Scientist: This site on a bacterial thioredoxin-dependent peroxiredoxin mixes greasy side chains with charged ones and exposed backbone. How can a minibinder cover the greasy parts while giving the polar groups partners in place of water?

The target sequence is: MLQDKLQTLKKQIYQNMSKDQTENFDKQVKELKDNNFADKSLKVGDEIPKFSLQNAKGETLNISEVLKDGAVIISFYRGGWCPYCNLELRSLQQSLPEFEKYGAKLIAISPEKPDNSLSTVEKNELKFEVLSDTDNNVARKFGIVYEFPEYLENTYNGFGLDLKEHNNSKKIELPIPATYVINQQGVIQYAFAEEDYTLRANMEDIIEALKAL

The starting binder, of 63 residues, is: MTLLEIKKKEFLKELKKKFKDAKLYKEFPDLEFKIKYKGKKVMVFYFRDENGNYKAIAYIPLD

Predicted complex (target, then binder):
């Protein structure tokens, strides 16, 4: 089950980091939770915003056109640099035939610049649409975007990971992990959004939502 | 060759000792690379520690 794999990965990562580093990760999650940040996200019953984004091939994908063909699953992820996101994207890929059995399209969205979105597609051998949401313009409309505090930016720079360059952005802003099932009318029928970036929606919950459409 | 490039090469040598006979399959710009080990692909995530040394933080089996 994806959540068990994510927990095992978290234990592995924390074993290889200093207490100060892991405390900074925990502090950031606690601050978001203490402020109920996920309450701001779009919910079941909400209509999604209209948008167009570039895919990894440089083609424009318009969400309203995709919805004409069936339900859509949208997964917001942080980036290919994130080990938890790679587990999630691979789990989504393994479930893709089942999603397609219900006529659904799977779309993943992140703030990664296009070249890095392509790298994410290639390294995980993804067969679904992966879109670059420069500066989180779409994710912000879903109410899921937060800015890195300075202590966390310093931590990641210390790792040698330049997230501003990775996203081609002036700030480090990321979506909280969020997954939505959207019917052809553009209305959210399933929503997962969590302040804790180590959590992701279960594939079974996504499939159950598709069955209920 | 920069000091960081030298340290990265040393890290790859040490990683190959841990995964004996492993081959570096591909390197990616976001501090990760794929290795092939005993016929299986593994994605390795790494970071730079406070001393400037590279350290593996996670291994994700791909097969």
């Amino acid at each position: 089950m994806l959540q068990d794999k994510l927990q095992t990965l978290k234990k592995q990562i924390y074993q290889n980091m200093s207490k100060d580093q892991t405390e900074n990760f925990d502090k950031q999650v606690k601050e978001l939770k203490d402020n109920n940040f996920a309450d701001k996200s779009l919910k079941v019953g909400d209509e999604i915003p209209k948008f167009s984004l570039q895919n990894a091939k440089g083609e424009t994908l318009n969400i309203s056109e995709v919805l004409k063909d069936g339900a859509v699953i949208i997964s917001f992820y942080r980036g290919g640099w994130c080990p938890y996101c790679n587990l999630e994207l691979r789990s989504l890929q393994q479930s893709l035939p089942e999603f397609e059995k219900y006529g659904a399209k799977l779309i993943a969205i992140s703030p990664e610049k296009p070249d890095n979105s392509l790298s994410t597609v290639e390294k995980n051998e993804l067969k679904f649409e992966v879109l670059s949401d420069t500066d989180n313009n779409v994710a912000r409309k879903f109410g899921i975007v937060y800015e890195f505090p300075e202590y966390l930016e310093n931590t990641y720079n210390g790792f040698g990971l330049d997230l501003k360059e990775h996203n081609n952005s002036k700030k480090i802003e990321l979506p909280i992990p969020a997954t939505y099932v959207i019917n052809q009318q553009g209305v959210i029928q399933y929503a997962f959004a969590e302040e804790d970036y180590t959590l992701r929606a279960n594939m079974e919950d996504i499939i159950e939502a598709l069955k209920a459409l | 060759m920069t000091l960081l490039e030298i340290k990265k090469k040393e890290f790859l040598k040490e990683l190959k000792k841990k995964f004996k006979d492993a081959k570096l399959y591909k390197e990616f710009p976001d501090l990760e690379f794929k290795i092939k080990y005993k016929g299986k692909k593994v994605m390795v995530f790494y970071f730079r520690d406070e001393n400037g040394n590279y350290k593996a933080i996670a291994y994700i089996p791909l097969d």

Colleague: The binder lays its strands and loops against a largely helical surface. These structures are computed, so every effect on binding is a prediction rather than a measurement.

Scientist: What does F47S/A56P/Y59E/L62F do to the binder?

Colleague: It is predicted to be harmful. Serine at 47 gives up the ring's packing against target M17 and most of its contact with F159. Phenylalanine at 62 keeps target R90 and reaches N124 and E125, but that apparently cannot offset the losses.

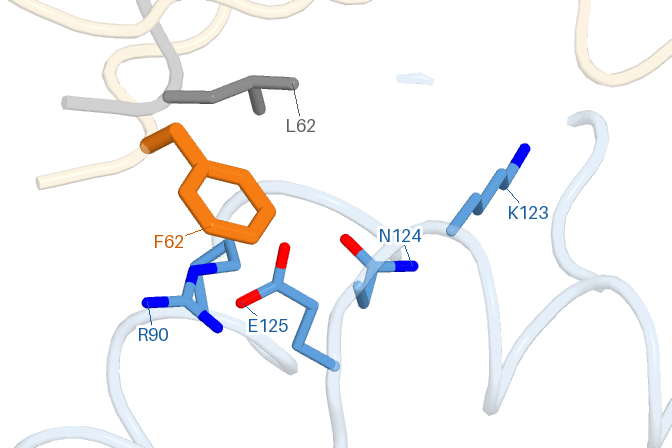
L62F beside target R90, N124 and E125, with the old side chain gray, the new one orange and target residues blue. In every panel, a dashed line is a polar contact in that particular model; some don't hold up in repeat predictions, and the text doesn't count them.

Scientist: And D30G alone?

Colleague: That is predicted to be helpful, and it is carried forward. The loop aspartate bonds to target W81's backbone and pairs with K123, but also sits near the negative E112. Glycine gives up those bonds, so relief of charge repulsion or loop strain may explain the gain.

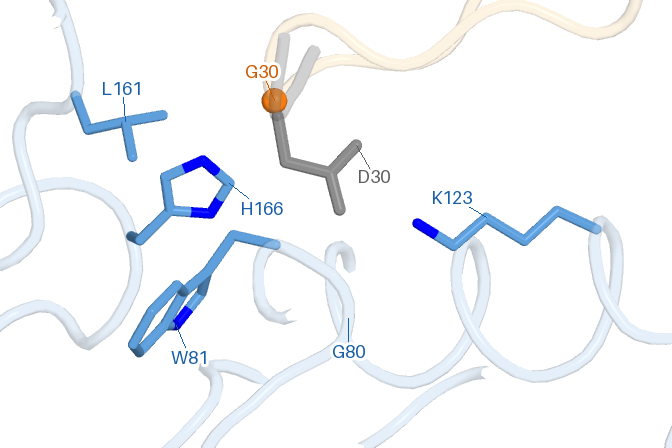
D30G near target W81, K123 and H166.

Scientist: With that glycine in place, what about K55S/I57N/Y59N/I60M?

Colleague: The mutant is predicted to be very harmful. Beforehand, binder K55 and I57 contact target N16, I57 also meets M17, and I60 rests on P83 and L87. Afterward the binder cannot be placed reliably, so its new contacts are unknown.

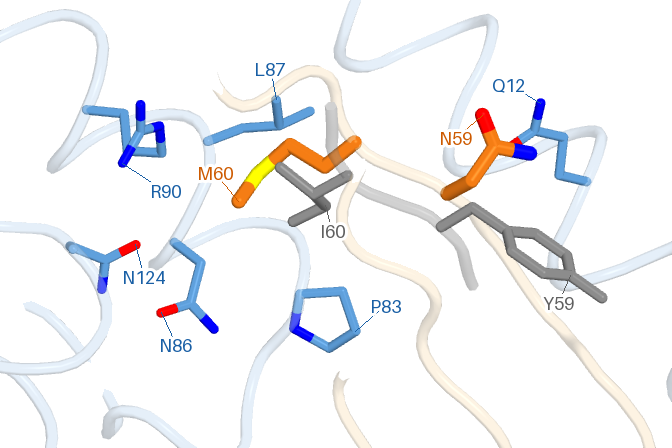
I60M and Y59N with target Q12, P83 and L87.

Scientist: How does P29T/K34S/I57T/Y59F fare?

Colleague: The prediction is harmful. Threonine at 29 bonds to target N116, but serine at 34 loses the lysine's hold on target K123. Threonine at 57 keeps target M17 while trading packing on N16 for a backbone bond. The shorter side chains may cover too little.

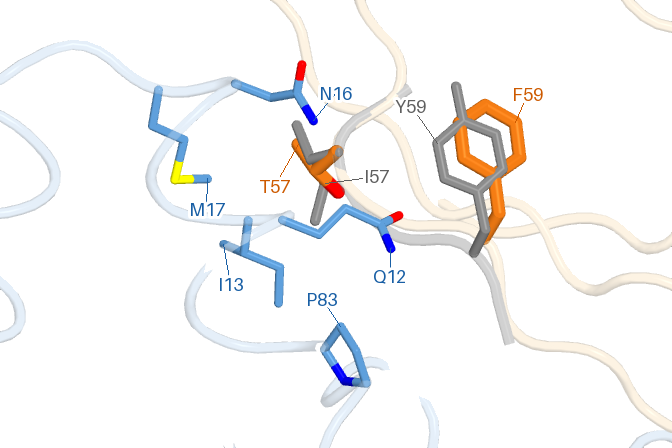
I57T and Y59F with target Q12, N16 and M17.

Scientist: What about the single replacement F45L?

Colleague: It is predicted to be very harmful. The phenylalanine, on the third strand, lies against target W81, P83 and N86, whereas leucine meets I13 and P83. The binder shifts and its R48 loses a backbone bond to target F159, suggesting that the ring helps set the pose.

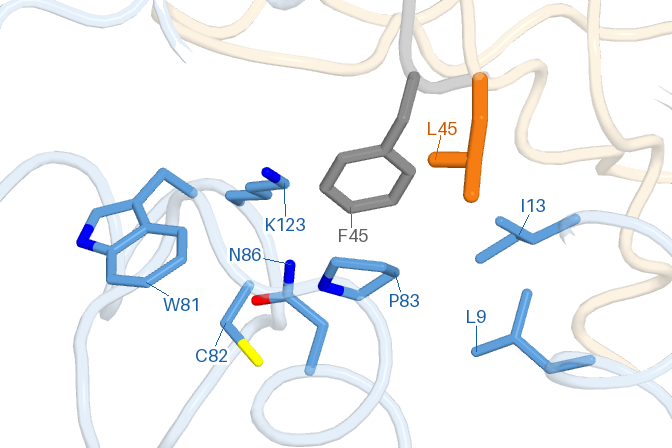
F45L among target I13, W81, P83 and N86.

Scientist: And F45H?

Colleague: This too is predicted to be very harmful. Histidine keeps only target P83, and the binder moves, parting its I60 from target L87. A smaller, more polar ring seems a poor substitute in this setting.

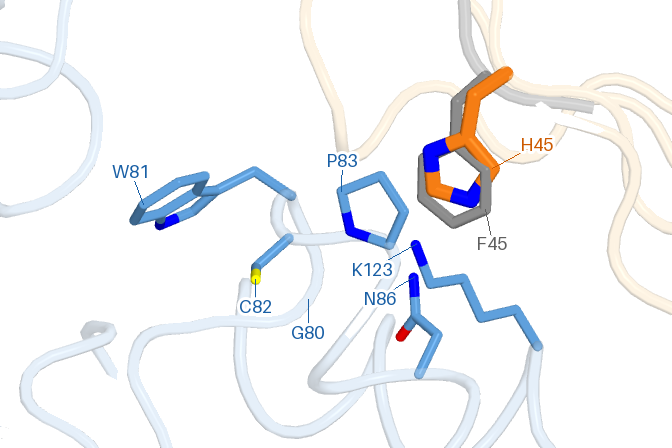
F45H beside target W81, P83 and N86.

Scientist: What happens with F28Y/F45Y/R48K?

Colleague: It is predicted to be harmless, with no gain, and is not kept. Tyrosine at 45 retains target P83 and hydrogen-bonds to N86, while position 28 stays on K123. The pose shifts, and the backbone bond from 48 moves from target F159 to G158, so movement is not always costly.

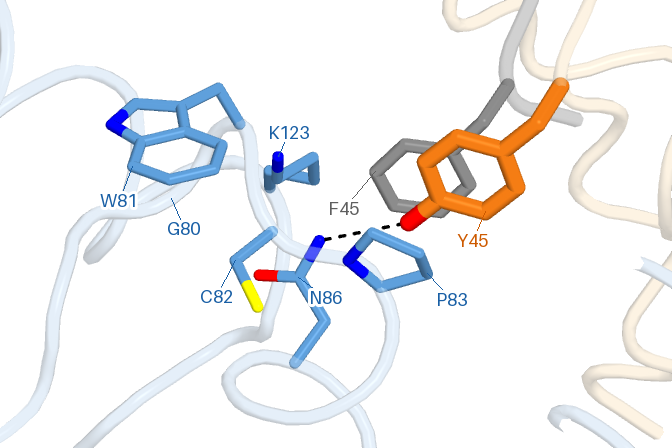
F45Y with target W81, P83 and N86.

Scientist: And F28Y/K34D/R48M/I57F?

Colleague: That combination is predicted to be very harmful. Phenylalanine at 57 reaches target I13, P83 and F159, yet aspartate at 34 loses K123. Reversing a charge near the target's acidic E122 and E125 may contribute, though this mutant does not isolate it.

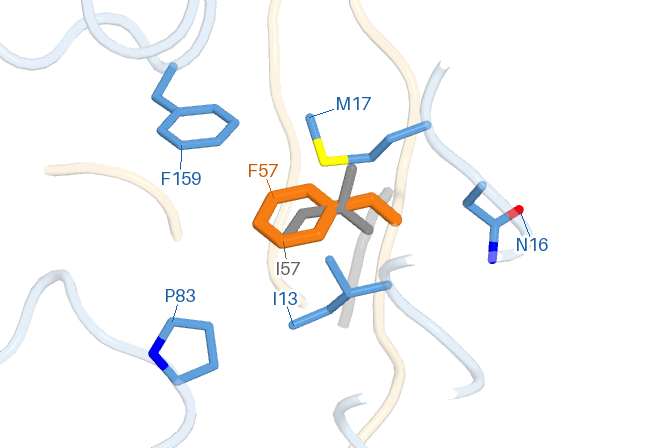
I57F among target I13, P83 and F159.

Scientist: What does I57H do by itself?

Colleague: It is predicted to be harmful. On the fourth strand, histidine exchanges target N16 for I13 and keeps M17, while binder K55 also lets go of N16. A polar ring probably suits those greasy neighbors poorly.

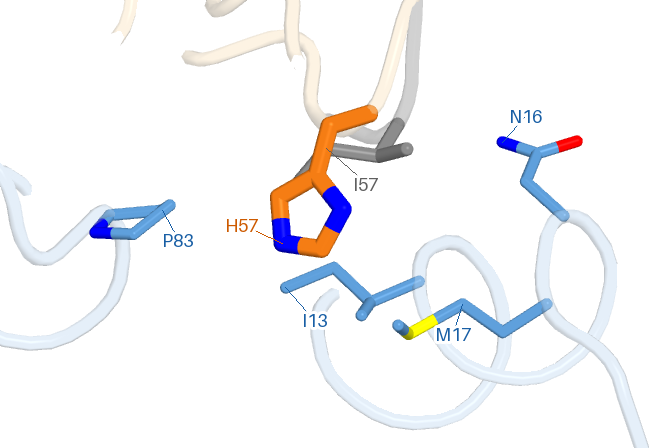
I57H beside target I13, N16 and M17.

Scientist: How about L31N/M43L/I57L/Y59E?

Colleague: This mutant is predicted to be helpful and becomes the best design so far. Asparagine at 31 keeps target L161 and adds a hydrogen bond to F159's backbone. Leucine at 43 adds target N86, and leucine at 57 lies against I13 and M17 with a backbone bond to N16. Position 59 loses its bond to target Q12. No single replacement can claim the gain.

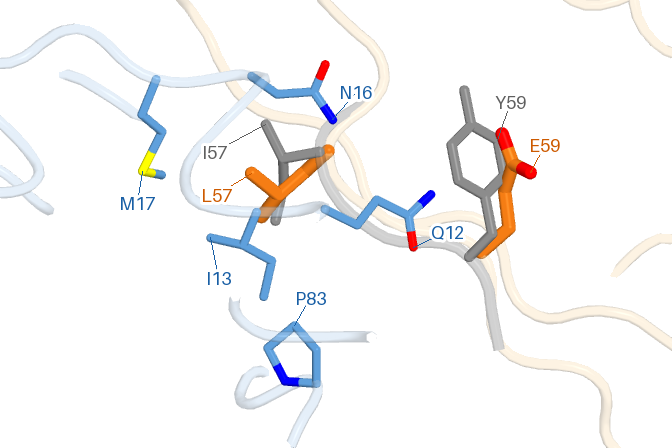
I57L and Y59E with target Q12, I13, N16 and M17.

Scientist: From there, what about F28Y/N31Q/F47Q/L57Y?

Colleague: It is predicted to be very harmful. The new side chains all still touch the target, but glutamine at 47 drops N16 and sets a polar group against M17 and F159. Neighboring binder R48 loses its bonds to the backbone of target G158 and F159, which may be part of the cost.

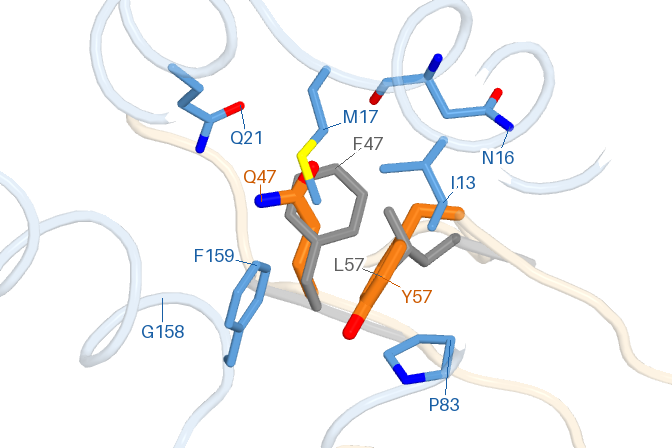
L57Y and F47Q near target I13, M17 and F159.

Scientist: And F28Y/E32T/V42I?

Colleague: The prediction is helpful, and all three are carried forward. Threonine at 32 replaces a salt bridge to target K123 with a hydrogen bond, and binder K34 gains a bond to target E122's backbone. Tyrosine at 28 covers the same residues as before, and position 42 makes no lasting contact, so the source of the gain is unclear.

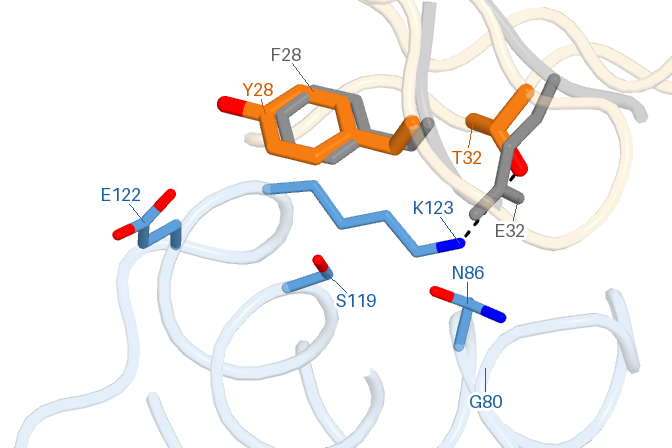
F28Y and E32T with target S119, E122 and K123.

Scientist: What does P29E do?

Colleague: It is predicted to be harmful. The loop proline rests on target N116 and S119; glutamate instead pairs with K123 but approaches E112. Binder N31 also loses its bond to target F159. As with the aspartate at 30, a salt bridge may not repay nearby repulsion.

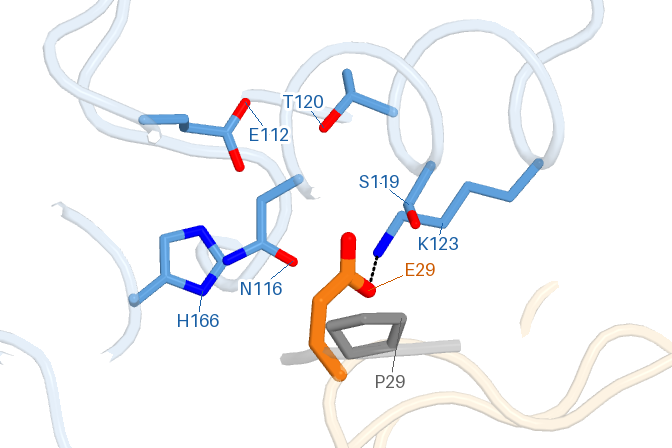
P29E near target E112, N116, S119 and K123.

Scientist: How does N31M/F45E/L57M/D63Q fare?

Colleague: This is predicted to be harmful. Methionine at 31 cannot make asparagine's hydrogen bond to target F159, while methionine at 57 gains P83 but loses the bond to N16. Glutamate at 45 bonds to target N86, though burying its charge against P83 could be costly.

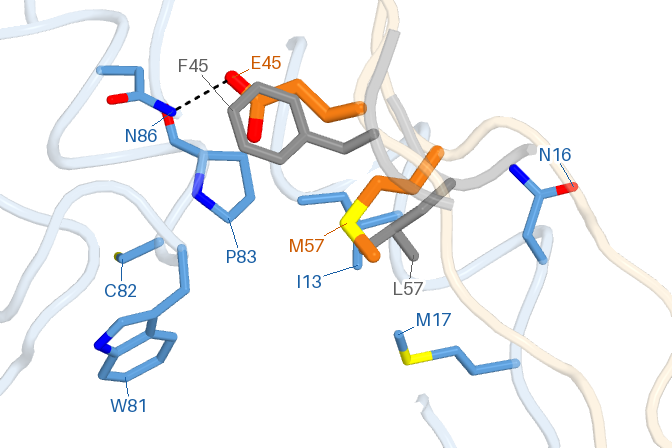
L57M and F45E with target I13, M17, P83 and N86.

Scientist: What about F45H/R48K/L62F?

Colleague: It is predicted to be very harmful. Histidine keeps target P83 and bonds to N86, and lysine at 48 preserves the contacts with F159. Phenylalanine at 62, however, leaves target R90 and E125, and binder L57 loses its bond to target N16, possibly loosening that edge.

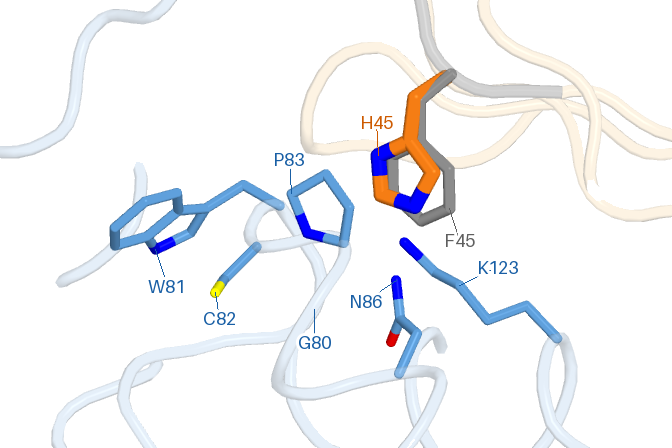
F45H among target W81, P83 and N86.

Scientist: And T32E/K34D/L62S/D63F?

Colleague: Very harmful is the prediction, with no dependable placement of the binder. Beforehand, binder T32 and K34 hold target K123, K34 pairs with E125, and L62 rests on R90. Adding acids near target E122 and E125 plausibly causes repulsion.

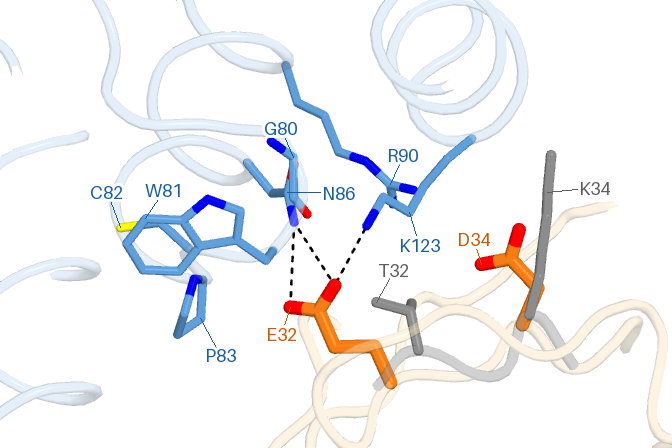
T32E and K34D near target N86, R90 and K123.

Scientist: What happens with F45H/F47S/R48K?

Colleague: It is predicted to be harmless, leaving the best design so far unchanged. Histidine touches target W81 and P83 and bonds to N86. Serine at 47 loses target N16 but keeps F159, and position 48 adds a backbone bond to G160. The cost of histidine apparently depends on the surrounding residues.

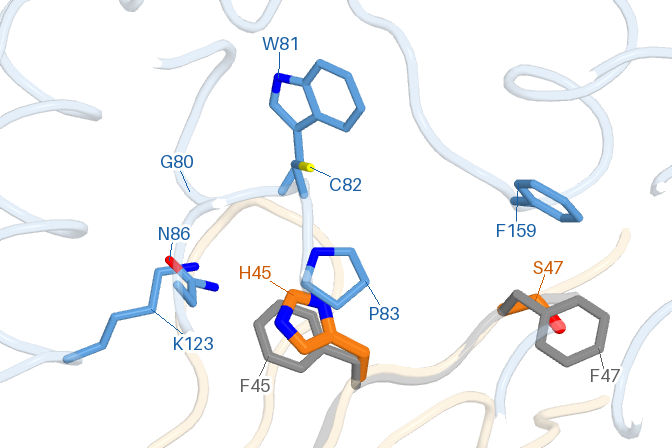
F45H and F47S with target W81, P83, N86 and F159.

Scientist: And K34I/E50D/A56V?

Colleague: This is also predicted to be harmless, and is not kept. Isoleucine at 34 trades lysine's hydrogen bonds and salt bridge for packing on target K123. Position 56 gains a backbone bond to target N16, perhaps compensating, while aspartate at 50 only grazes the surface.

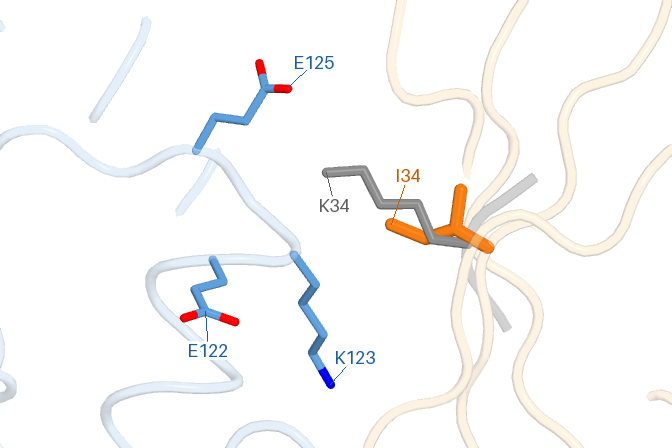
K34I beside target E122, K123 and E125.

Scientist: Which design comes out best overall?

Colleague: The one carrying F28Y/D30G/L31N/E32T/V42I/M43L/I57L/Y59E. It is predicted to be far better than the start, with a confidently modeled interface.

Its sequence is: MTLLEIKKKEFLKELKKKFKDAKLYKEYPGNTFKIKYKGKKILVFYFRDENGNYKALAEIPLD

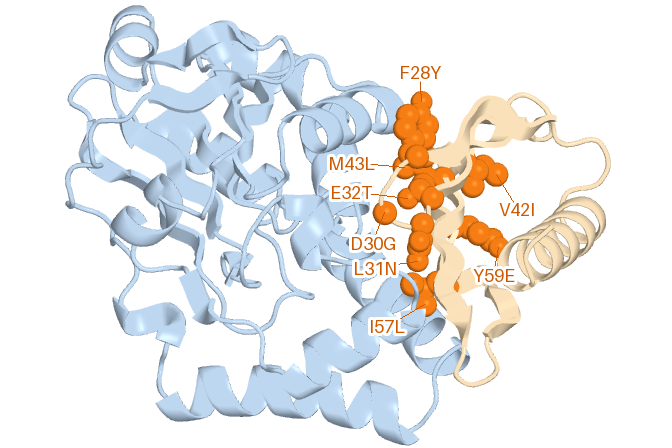
The final complex, with the target pale blue, the binder pale orange and side chains that differ from the start as orange spheres.

Scientist: So what does this target want from a binder?

Colleague: The predictions favor a hydrophobic center: phenylalanine at 45 on target P83 and N86, phenylalanine at 47 on F159, and aliphatic side chains at 57 on I13 and M17, at 60 on P83 and L87, and at 62 on R90. Backbone bonds from binder positions 48, 57 and 62 accompany that packing.

Around it, they favor proline at 29, glycine at 30 and asparagine at 31, which bonds to the target backbone. Binder Y28, T32, K34 and L43 surround target K123, and lysines at 34 and 41 complement target E125, though several of these choices are supported only in combination.

They disfavor acids at 29 and 30 near target E112, probably aspartate at 34, and polar or aromatic residues at 57. Leucine or histidine alone at 45 is also disfavored, although histidine can be tolerated when its neighbors change too.